Minibinder variants against the MPN domain of CBUD_1789

A leucine on one of the target's helices lies among five side chains of the starting binder. Near it are more nonpolar residues, an arginine and a lysine. The target is the MPN domain of UPF0758 protein CBUD_1789 from Coxiella burnetii, and the binder is a helical minibinder of 89 residues. All structures and binding effects here are predicted by computer, not measured in a laboratory.

Target sequence: QLGCTQDAQQLLYAQLRHHESEVFACLFLDNRHRIIQFEKLFYGSINQASVHPREIIKRALYHNSAALIVAHNHPSGVPDPSQADRAATTHLKEALALIDVRLLDHIIIGDRNSFSFAESGLL

Starting binder: NEEEEREKDEVTMELIEKIIEFVELLMEFEERAKKEGNKEELRAVARFRKRLRKLFRKYKGGDERLTKEDLEELVKGINELLREIRRYQ

Co-folded model of the target and the binder:
């Protein structure tokens, strides 16, 4: 299964690359994987505040989403996922599956490049 | 009208909060059941997952907008799921 489209990756890169602290965002998608909405949900150090699946689920239900692409930036510029990033992604995927929402990808935005969980086989 | 839309929004938010509560309870239950190797509870988890998906599919998607009555029926459905899963706490 292919993950994020190039247009979605370019949008996420443009929206997140300039933030000086970590920002976690969601692309809410319909059944045809068209963008319903883009929302930045968590601001500040992600390490001090866990990604909150309940808030993501809340927004997915509000938008009646069929699928999500999530993203965050690494102000360091290095887009490699931490173990915490991987664990949070797995946990989020499991939560979304309960409400019949597919997590299509998790994109980490660095300075000049990004990391795709889907393309790397980590979803 | 504006009053009806406000009432539907309120029921929608109630439904969402209850769904979130149920999801959290179900994930906690599954984690515990896996840790303990409890096959009966794991089968219950599977049934809860199926019932939740069925609830969503009944009222999800399509061109039809949900009425306030549809949303209230969904709230009743999720309340029953909450009542039942709490027996495993």
């Amino acid at each position: 299964q292919l993950g994020c489209t190039q247009d979605a990756q370019q949008l996420l890169y443009a929206q997140l690359r300039h933030h000086e602290s970590e920002v976690f965002a969601c692309l809410f998608l319909d059944n045809r994987h068209r963008i319903i909405q883009f929302e930045k949900l968590f601001y500040g150090s992600i390490n001090q505040a866990s990604v909150h699946p309940r808030e993501i689920i809340k927004r997915a239900l509000y938008h009646n989403s069929a699928a999500l692409i999530v993203a965050h930036n690494h102000p360091s510029g290095v887009p490699d996922p931490s173990q915490a990033d991987r664990a949070a992604t797995t946990h989020l995927k499991e939560a979304l599956a309960l409400i019949d929402v597919r997590l299509l990808d998790h994109i980490i935005i660095g300075d000049r490049n990004s990391f795709s969980f889907a393309e790397s086989g980590l979803l | 009208n504006e009053e009806e839309e406000r009432e539907k929004d309120e029921v929608t938010m109630e439904l969402i909060e209850k769904i979130i509560e149920f999801v959290e309870l179900l994930m906690e239950f599954e984690e515990r059941a896996k840790k303990e190797g409890n096959k009966e509870e794991l089968r219950a988890v599977a049934r809860f997952r199926k019932r939740l998906r069925k609830l969503f599919r009944k009222y999800k998607g399509g061109d039809e907008r949900l009425t306030k009555e549809d949303l209230e029926e969904l709230v009743k459905g999720i309340n029953e799921l909450l009542r039942e899963i709490r027996r495993y706490q």

That leucine is target L98. The binder meets it with V23, L26 and M27 from helix 1, and R49 and L52 from helix 2. E17 forms salt bridges with target R54 and K58, and E24 also pairs with target R54.

Target residues are always marked as such, and all others belong to the binder. Each trial alters the template, meaning the best design so far, and is compared with it.

1. What's the verdict on I16W and E17D? Slightly favourable: predicted binding improves a little. On helix 1, tryptophan keeps the isoleucine's contact with target L61 and exchanges target K58 for target Y62. The shorter aspartate loses the salt bridges to target R54 and K58. Aromatic packing may offset that loss, though the changes are not tested separately. Both enter the template.

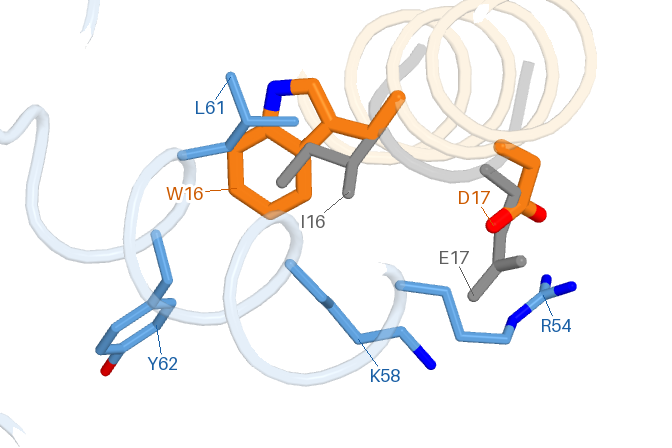
I16W and E17D beside target R54, K58, L61 and Y62, with old side chains gray, new ones orange and target residues blue. The close-ups each come from a single predicted structure, whose polar contacts are dashed; a bond that most other predictions lack is treated as absent in the text.

2. If I19V, I20Y, E24D and R49V were made, would you expect a stronger or weaker binder? Far weaker, by prediction. I20 lies against target R54, I57 and K58, whereas tyrosine leaves target I57 and hydrogen-bonds to target E55. The binder shifts, taking W16 off target L61 and Y62, and V23 off target L98. The ring may be too bulky here, although the other changes could contribute. The template stays.

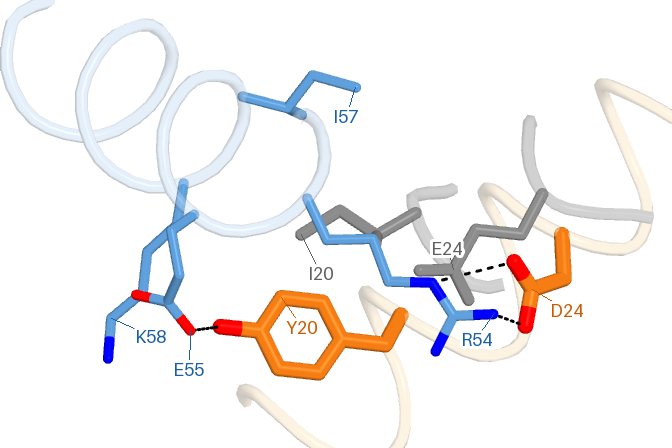
I20Y and E24D with target R54, E55, I57 and K58.

3. Would E24N, R53Y, F56M and R57K be a gain or a loss for binding? Neither one is predicted, yet the binder docks differently. Residue 24 leaves target R54 for target R34 and I35, residue 56 moves from target L61 and I99 to target Q10, L11 and A14, and Y53 hydrogen-bonds to target Q6 and D7. The tie says little about the original site, and nothing is kept.

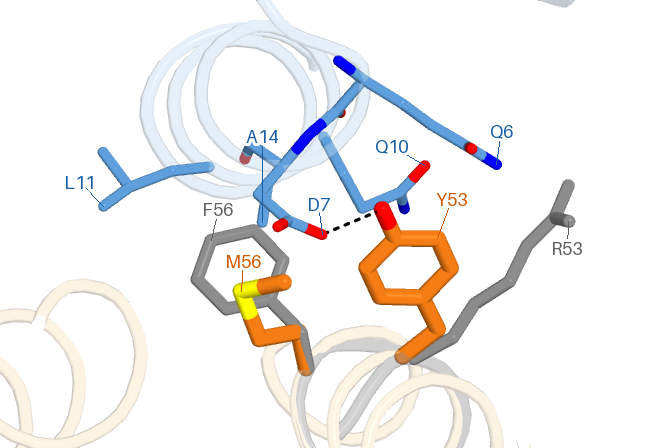
F56M and R53Y near target Q6, D7, Q10, L11 and A14, with the old binder overlaid on the new pose.

4. What's the verdict on L26F, R53K, F56K and R57S? Slightly unfavourable for predicted binding. F26 still rests on target L98, but lysine at 56 keeps only target I99, where phenylalanine also covers target L61. K60 loses its hydrogen bond to the backbone of target S65. That loss, or a charge beside nonpolar residues, may account for the dip. The template stays.

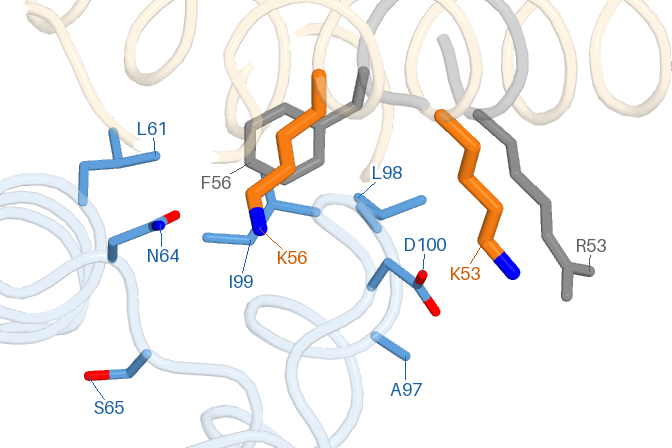
F56K and R53K with target L61, S65, L98, I99 and D100.

5. With W16I, R49Y, F56L and K60S, would you call the result stronger or weaker? Weaker, in the model. I16 touches target K58, L61 and Y62, Y49 stays on target L98, and L56 keeps target I99 but not target L61. Serine lacks the lysine's bond to the backbone of target S65, probably for want of reach. L26 also slips off target L98, so several causes are possible. These changes are dropped.

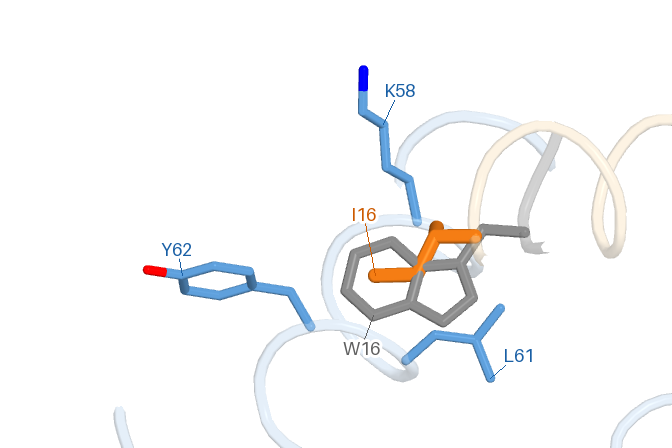
W16I with target K58, L61 and Y62.

6. Would E24Q, R53N, F56H and K60T be a gain or a loss? A large predicted loss. The template has E24 paired with target R54, F56 against target L61 and I99, and K60 bonded to the backbone of target S65. Disturbing these together may be too much, but the variant cannot be placed reliably on the target, so no new contacts explain the result. The template stays.

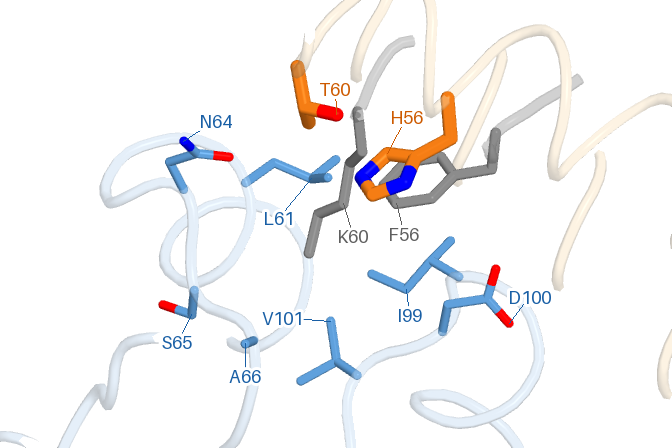
K60T and F56H with target L61, N64, S65, I99 and D100.

7. What's the verdict on A33S, R53H, Y59F and G61E? Unfavourable, with weaker predicted binding. H53 hydrogen-bonds to target D100, which arginine only grazes, while F59 loses a faint contact with target L61. K60 switches its bond from the backbone of target S65 to target N64. Residues 33 and 61 have no lasting target contact in either form. The contacts give no clear cause, and nothing is kept.

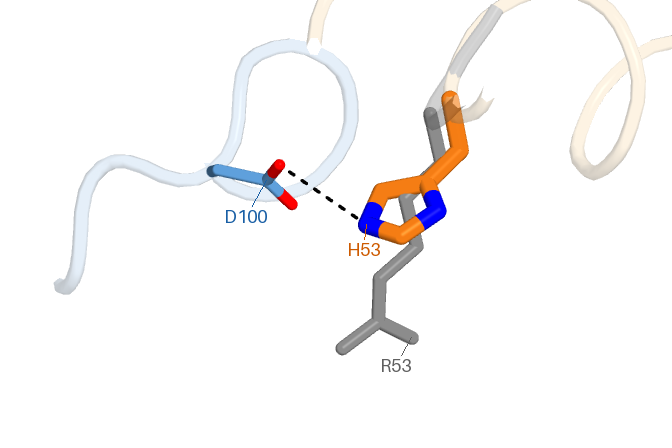
R53H with target D100.

8. If M27N and R49M were made, would the binder be stronger or weaker? Weaker, as computed. M27 on helix 1 nestles among target H91, E94, A95 and L98, and asparagine holds none of them. Residue 49 now only brushes target L98, and the binder shifts, pulling W16 off target L61 and Y62. A short polar amide seems a poor substitute for a long nonpolar chain, though R49M may share the blame. The template stays.

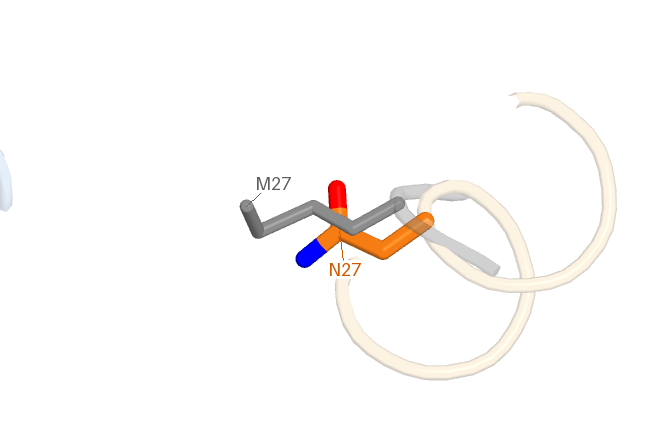
M27N, with the old binder overlaid on the new pose and no target residue close enough to draw.

9. Would W16Y, M27N, L52V and Y59R be a gain or a loss? A large loss in predicted binding. N27 again finds no stable partner, and the shorter V52 scarcely reaches target L98. The binder adopts another pose, with residue 16 moving from target L61 and Y62 to target R54 and I57, and R59 bonding to target N64 and S65. Thinner packing around target L98 is a plausible link with trial 8. Nothing is kept.

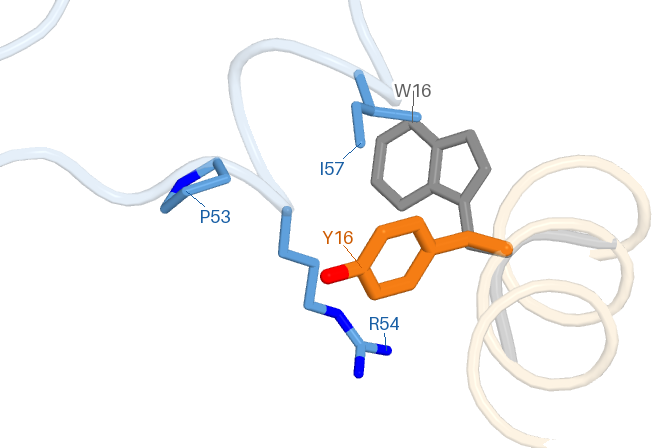
W16Y near target P53, R54 and I57, with the old binder overlaid on the new pose.

10. What's the verdict on W16I, I20A, E24M and R53H? Favourable: predicted binding improves. I16 adds target K58 to its contacts, A20 keeps target I57 and K58, and M24 gives up a salt bridge to lie against target P53 and R54. H53 only grazes target D100. Elsewhere, M13 gains target Y62, I19 gains target L61, and D17 pairs with target K58. Smaller residues at 16 and 20 may let helix 1 settle more evenly. All four changes enter the template.

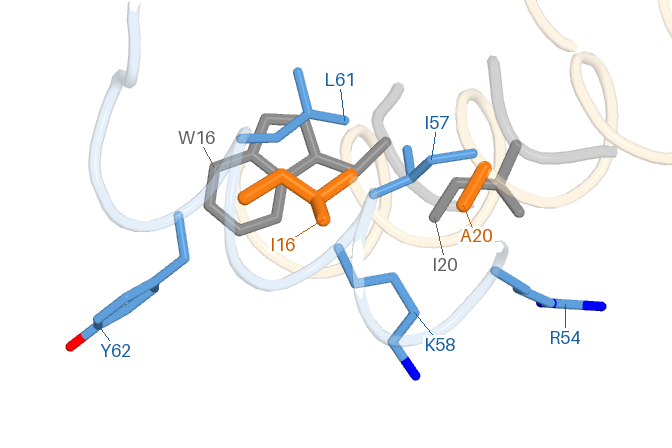
I20A and W16I with target R54, I57, K58, L61 and Y62.

11. With T12R and Y59F, would you expect a stronger or weaker binder? Neither; predicted binding is comparable to before. Residue 12 makes no lasting target contact either way. F59 rests on target L61, which tyrosine only brushes, but the added packing brings no evident benefit. The template stays.

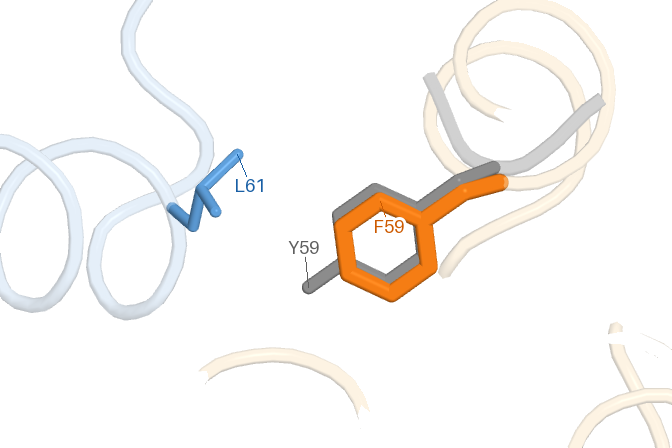
Y59F with target L61.

12. Would T12R, R49K, F56V and R87K be a gain or a loss? A predicted gain. K49 keeps the contact with target L98, and V56 keeps target I99 while releasing target L61. R12 and K87 do not engage the target. K60 and D63 gain hydrogen bonds to target N64, perhaps because less bulk at 56 lets the end of helix 2 approach. Size alone is no guarantee, since leucine at 56 belongs to a losing set. All four changes enter the template.

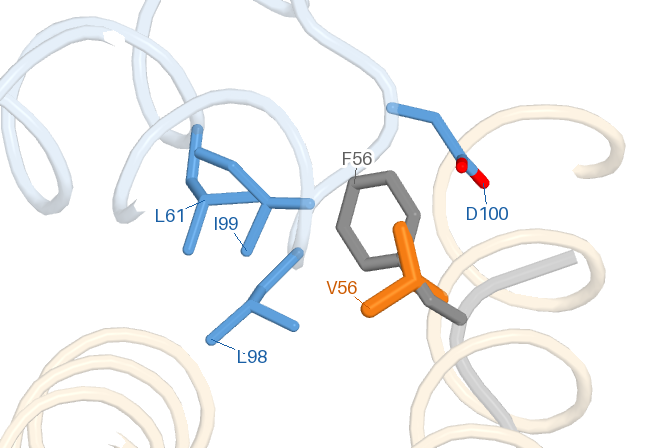
F56V with target L61, L98, I99 and D100.

13. What's the verdict on D9E, M24E, R47L and H53K? Neutral. Predicted binding is about unchanged. Residue 24 trades packing against target P53 and R54 for a salt bridge to that arginine. K53 loses the hydrogen bonds that histidine now makes to target D100 and the backbone of target L98, while R12 picks up target Y62. Gains and losses may cancel, and the template stays.

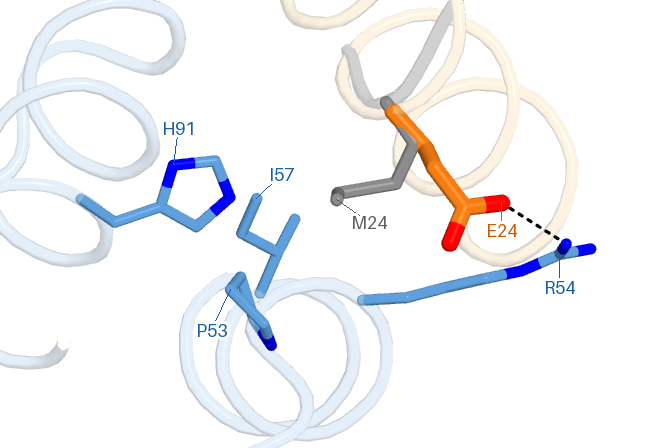
M24E with target P53, R54, I57 and H91.

14. If E5A, M24R, Y59F and D63G were made, would the binder be stronger or weaker? Neither, by prediction. Arginine at 24 replaces methionine's packing with a like charge beside target R54, but E21 forms a salt bridge to that target residue, possibly easing the repulsion. F59 and G63 lose hydrogen bonds to the backbone of target L61 and to target N64, respectively. Nothing is kept.

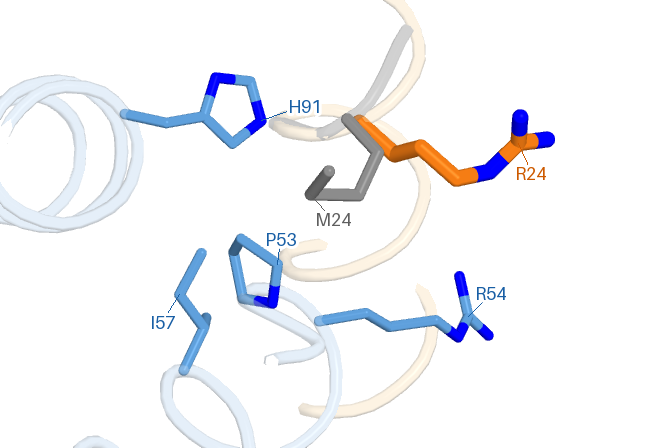
M24R with target P53, R54, I57 and H91.

15. Would M13L, M24E, D63G and G77A be a gain or a loss? Neither one, in the model. Leucine takes over methionine's contact with target Y62, and E24 again swaps packing for a salt bridge to target R54. The bond from loop residue 63 to target N64 disappears once more, suggesting that it is dispensable. The template stays.

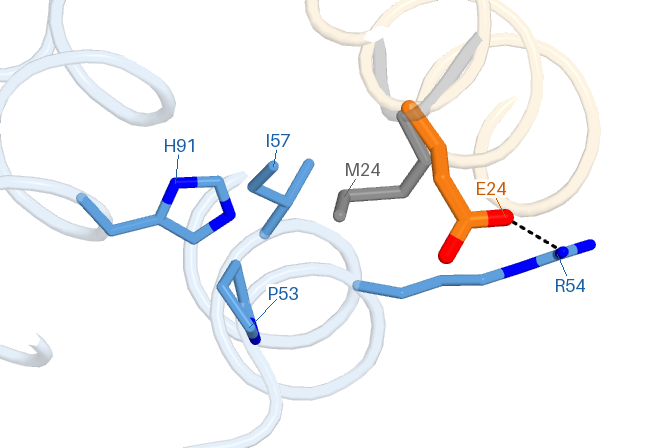
M24E beside target P53, R54, I57 and H91.

16. What's the verdict on D17A, E40A, Y59F and R86K? Neutral for computed binding. Alanine removes the salt bridges from residue 17 to target R54 and K58, and F59 stays against target L61 without its hydrogen bond. Residues 40 and 86 lie outside the interface. Water competes for surface charges, which may explain why these bridges seem to add little. Nothing is kept.

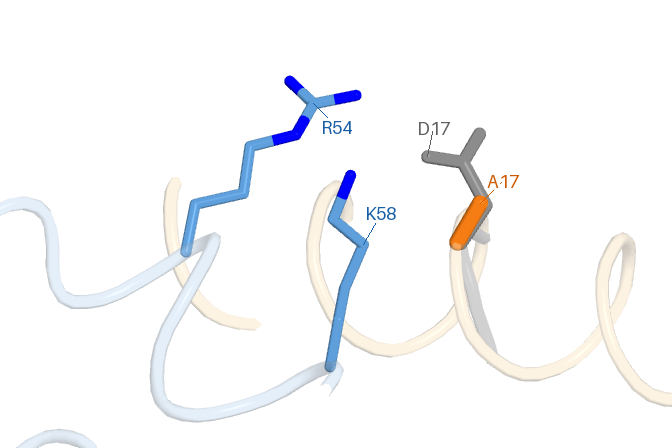
D17A with target R54 and K58.

17. With A20V, E21Q, M24Y and K60M, would you call the result stronger or weaker? Slightly weaker, as predicted. V20 adds target R54, and Y24 reaches target I57 and hydrogen-bonds to target H91. M60 lies against target L61 and N64 but lacks lysine's bonds to the backbone of target S65, I99 and D100. Losing the amino group, or adding bulk at 20, may outweigh the new packing. The template stays.

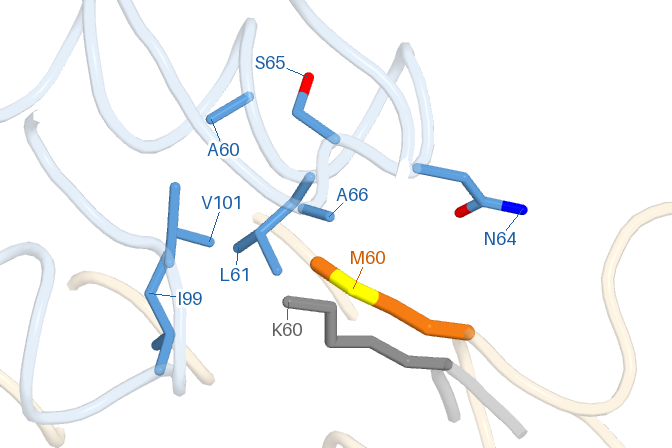
K60M with target L61, N64, S65 and I99.

18. Would L15F, H53Y, Y59F and E64D be a gain or a loss? Neither one is predicted. Y53 still leans on target L98 but drops histidine's hydrogen bonds, just as F59 keeps only its packing with target L61. Residues 15 and 64 do not engage the target. A ring alone seems sufficient at 53 and 59 in this setting. Nothing is kept.

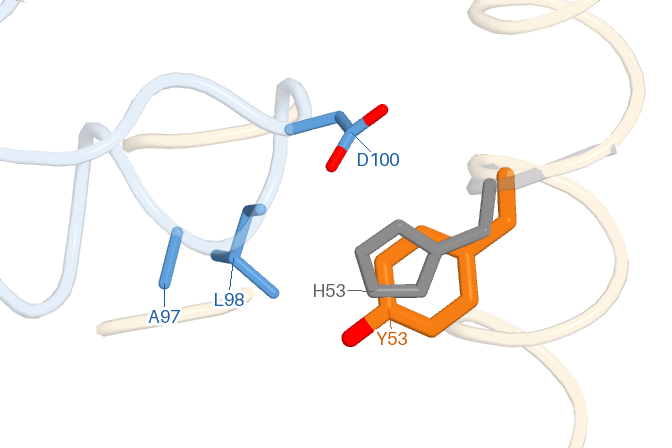
H53Y with target A97, L98 and D100.

19. What's the verdict on I16F, D17W, Y59F and D63S? Neutral, with much the same predicted binding. F16 covers target K58, L61 and Y62 as isoleucine does, and S63 preserves the bond to target N64. W17 loses aspartate's salt bridges and only skims target K58, while E21 pairs with target R54, perhaps compensating. The template stays.

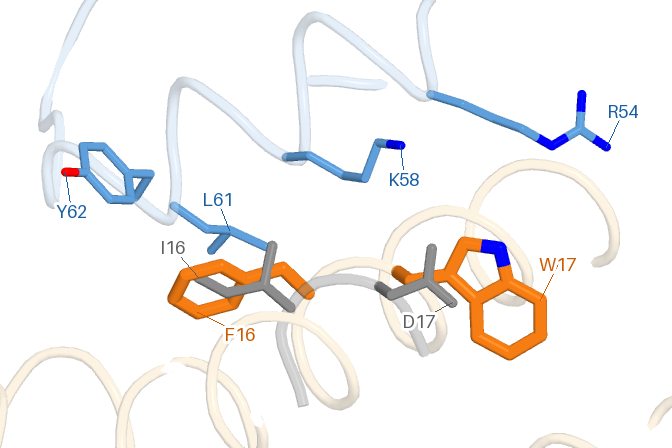
I16F and D17W with target R54, K58, L61 and Y62.

The best design overall comes from trial 12 and is predicted to bind far better than the start. It carries T12R, E17D, I20A, E24M, R49K, R53H, F56V and R87K, with isoleucine restored at 16, and its interface is modelled with confidence.

Final binder: NEEEEREKDEVRMELIDKIAEFVMLLMEFEERAKKEGNKEELRAVARFKKRLHKLVRKYKGGDERLTKEDLEELVKGINELLREIRKYQ

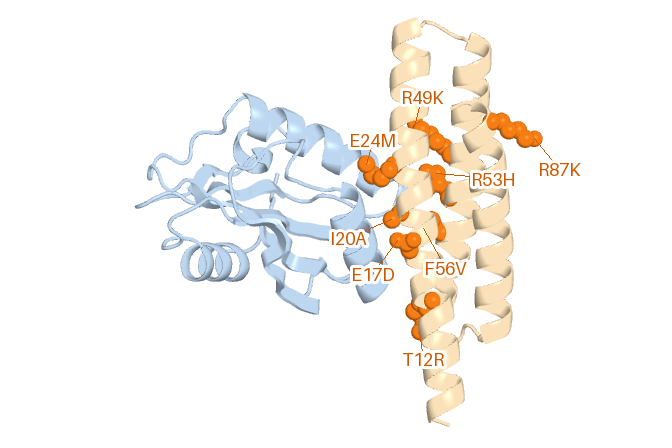
The whole final complex, with the target pale blue, the binder pale orange and side chains that differ from the start as orange spheres.

Against this target, the predictions favour a nonpolar centre with polar contacts at its edge. V23, L26, M27, L52 and the long chain of K49 surround target L98, and M27 also reaches target H91, E94 and A95. Position 16 suits a hydrophobic side chain, branched or aromatic, against target L61 and Y62. The best design puts alanine at 20 against target I57 and K58, and valine at 56 against target I99, although neither is tested alone. Lysine at 60 supplies the reach and the amino group to bond with the backbone of the target's loops.

The predictions leave more freedom elsewhere. In the best template, position 24 accepts methionine, glutamate or arginine, and the salt bridges at 17 and hydrogen bonds at 53, 59 and 63 appear optional. They disfavour the sets that put asparagine at 27, enlarge residue 20, place lysine or histidine at 56, or replace K60. Since every trial combines changes, the firmest advice comes from repeated patterns: keep methionine at 27 and lysine at 60, and keep position 20 small.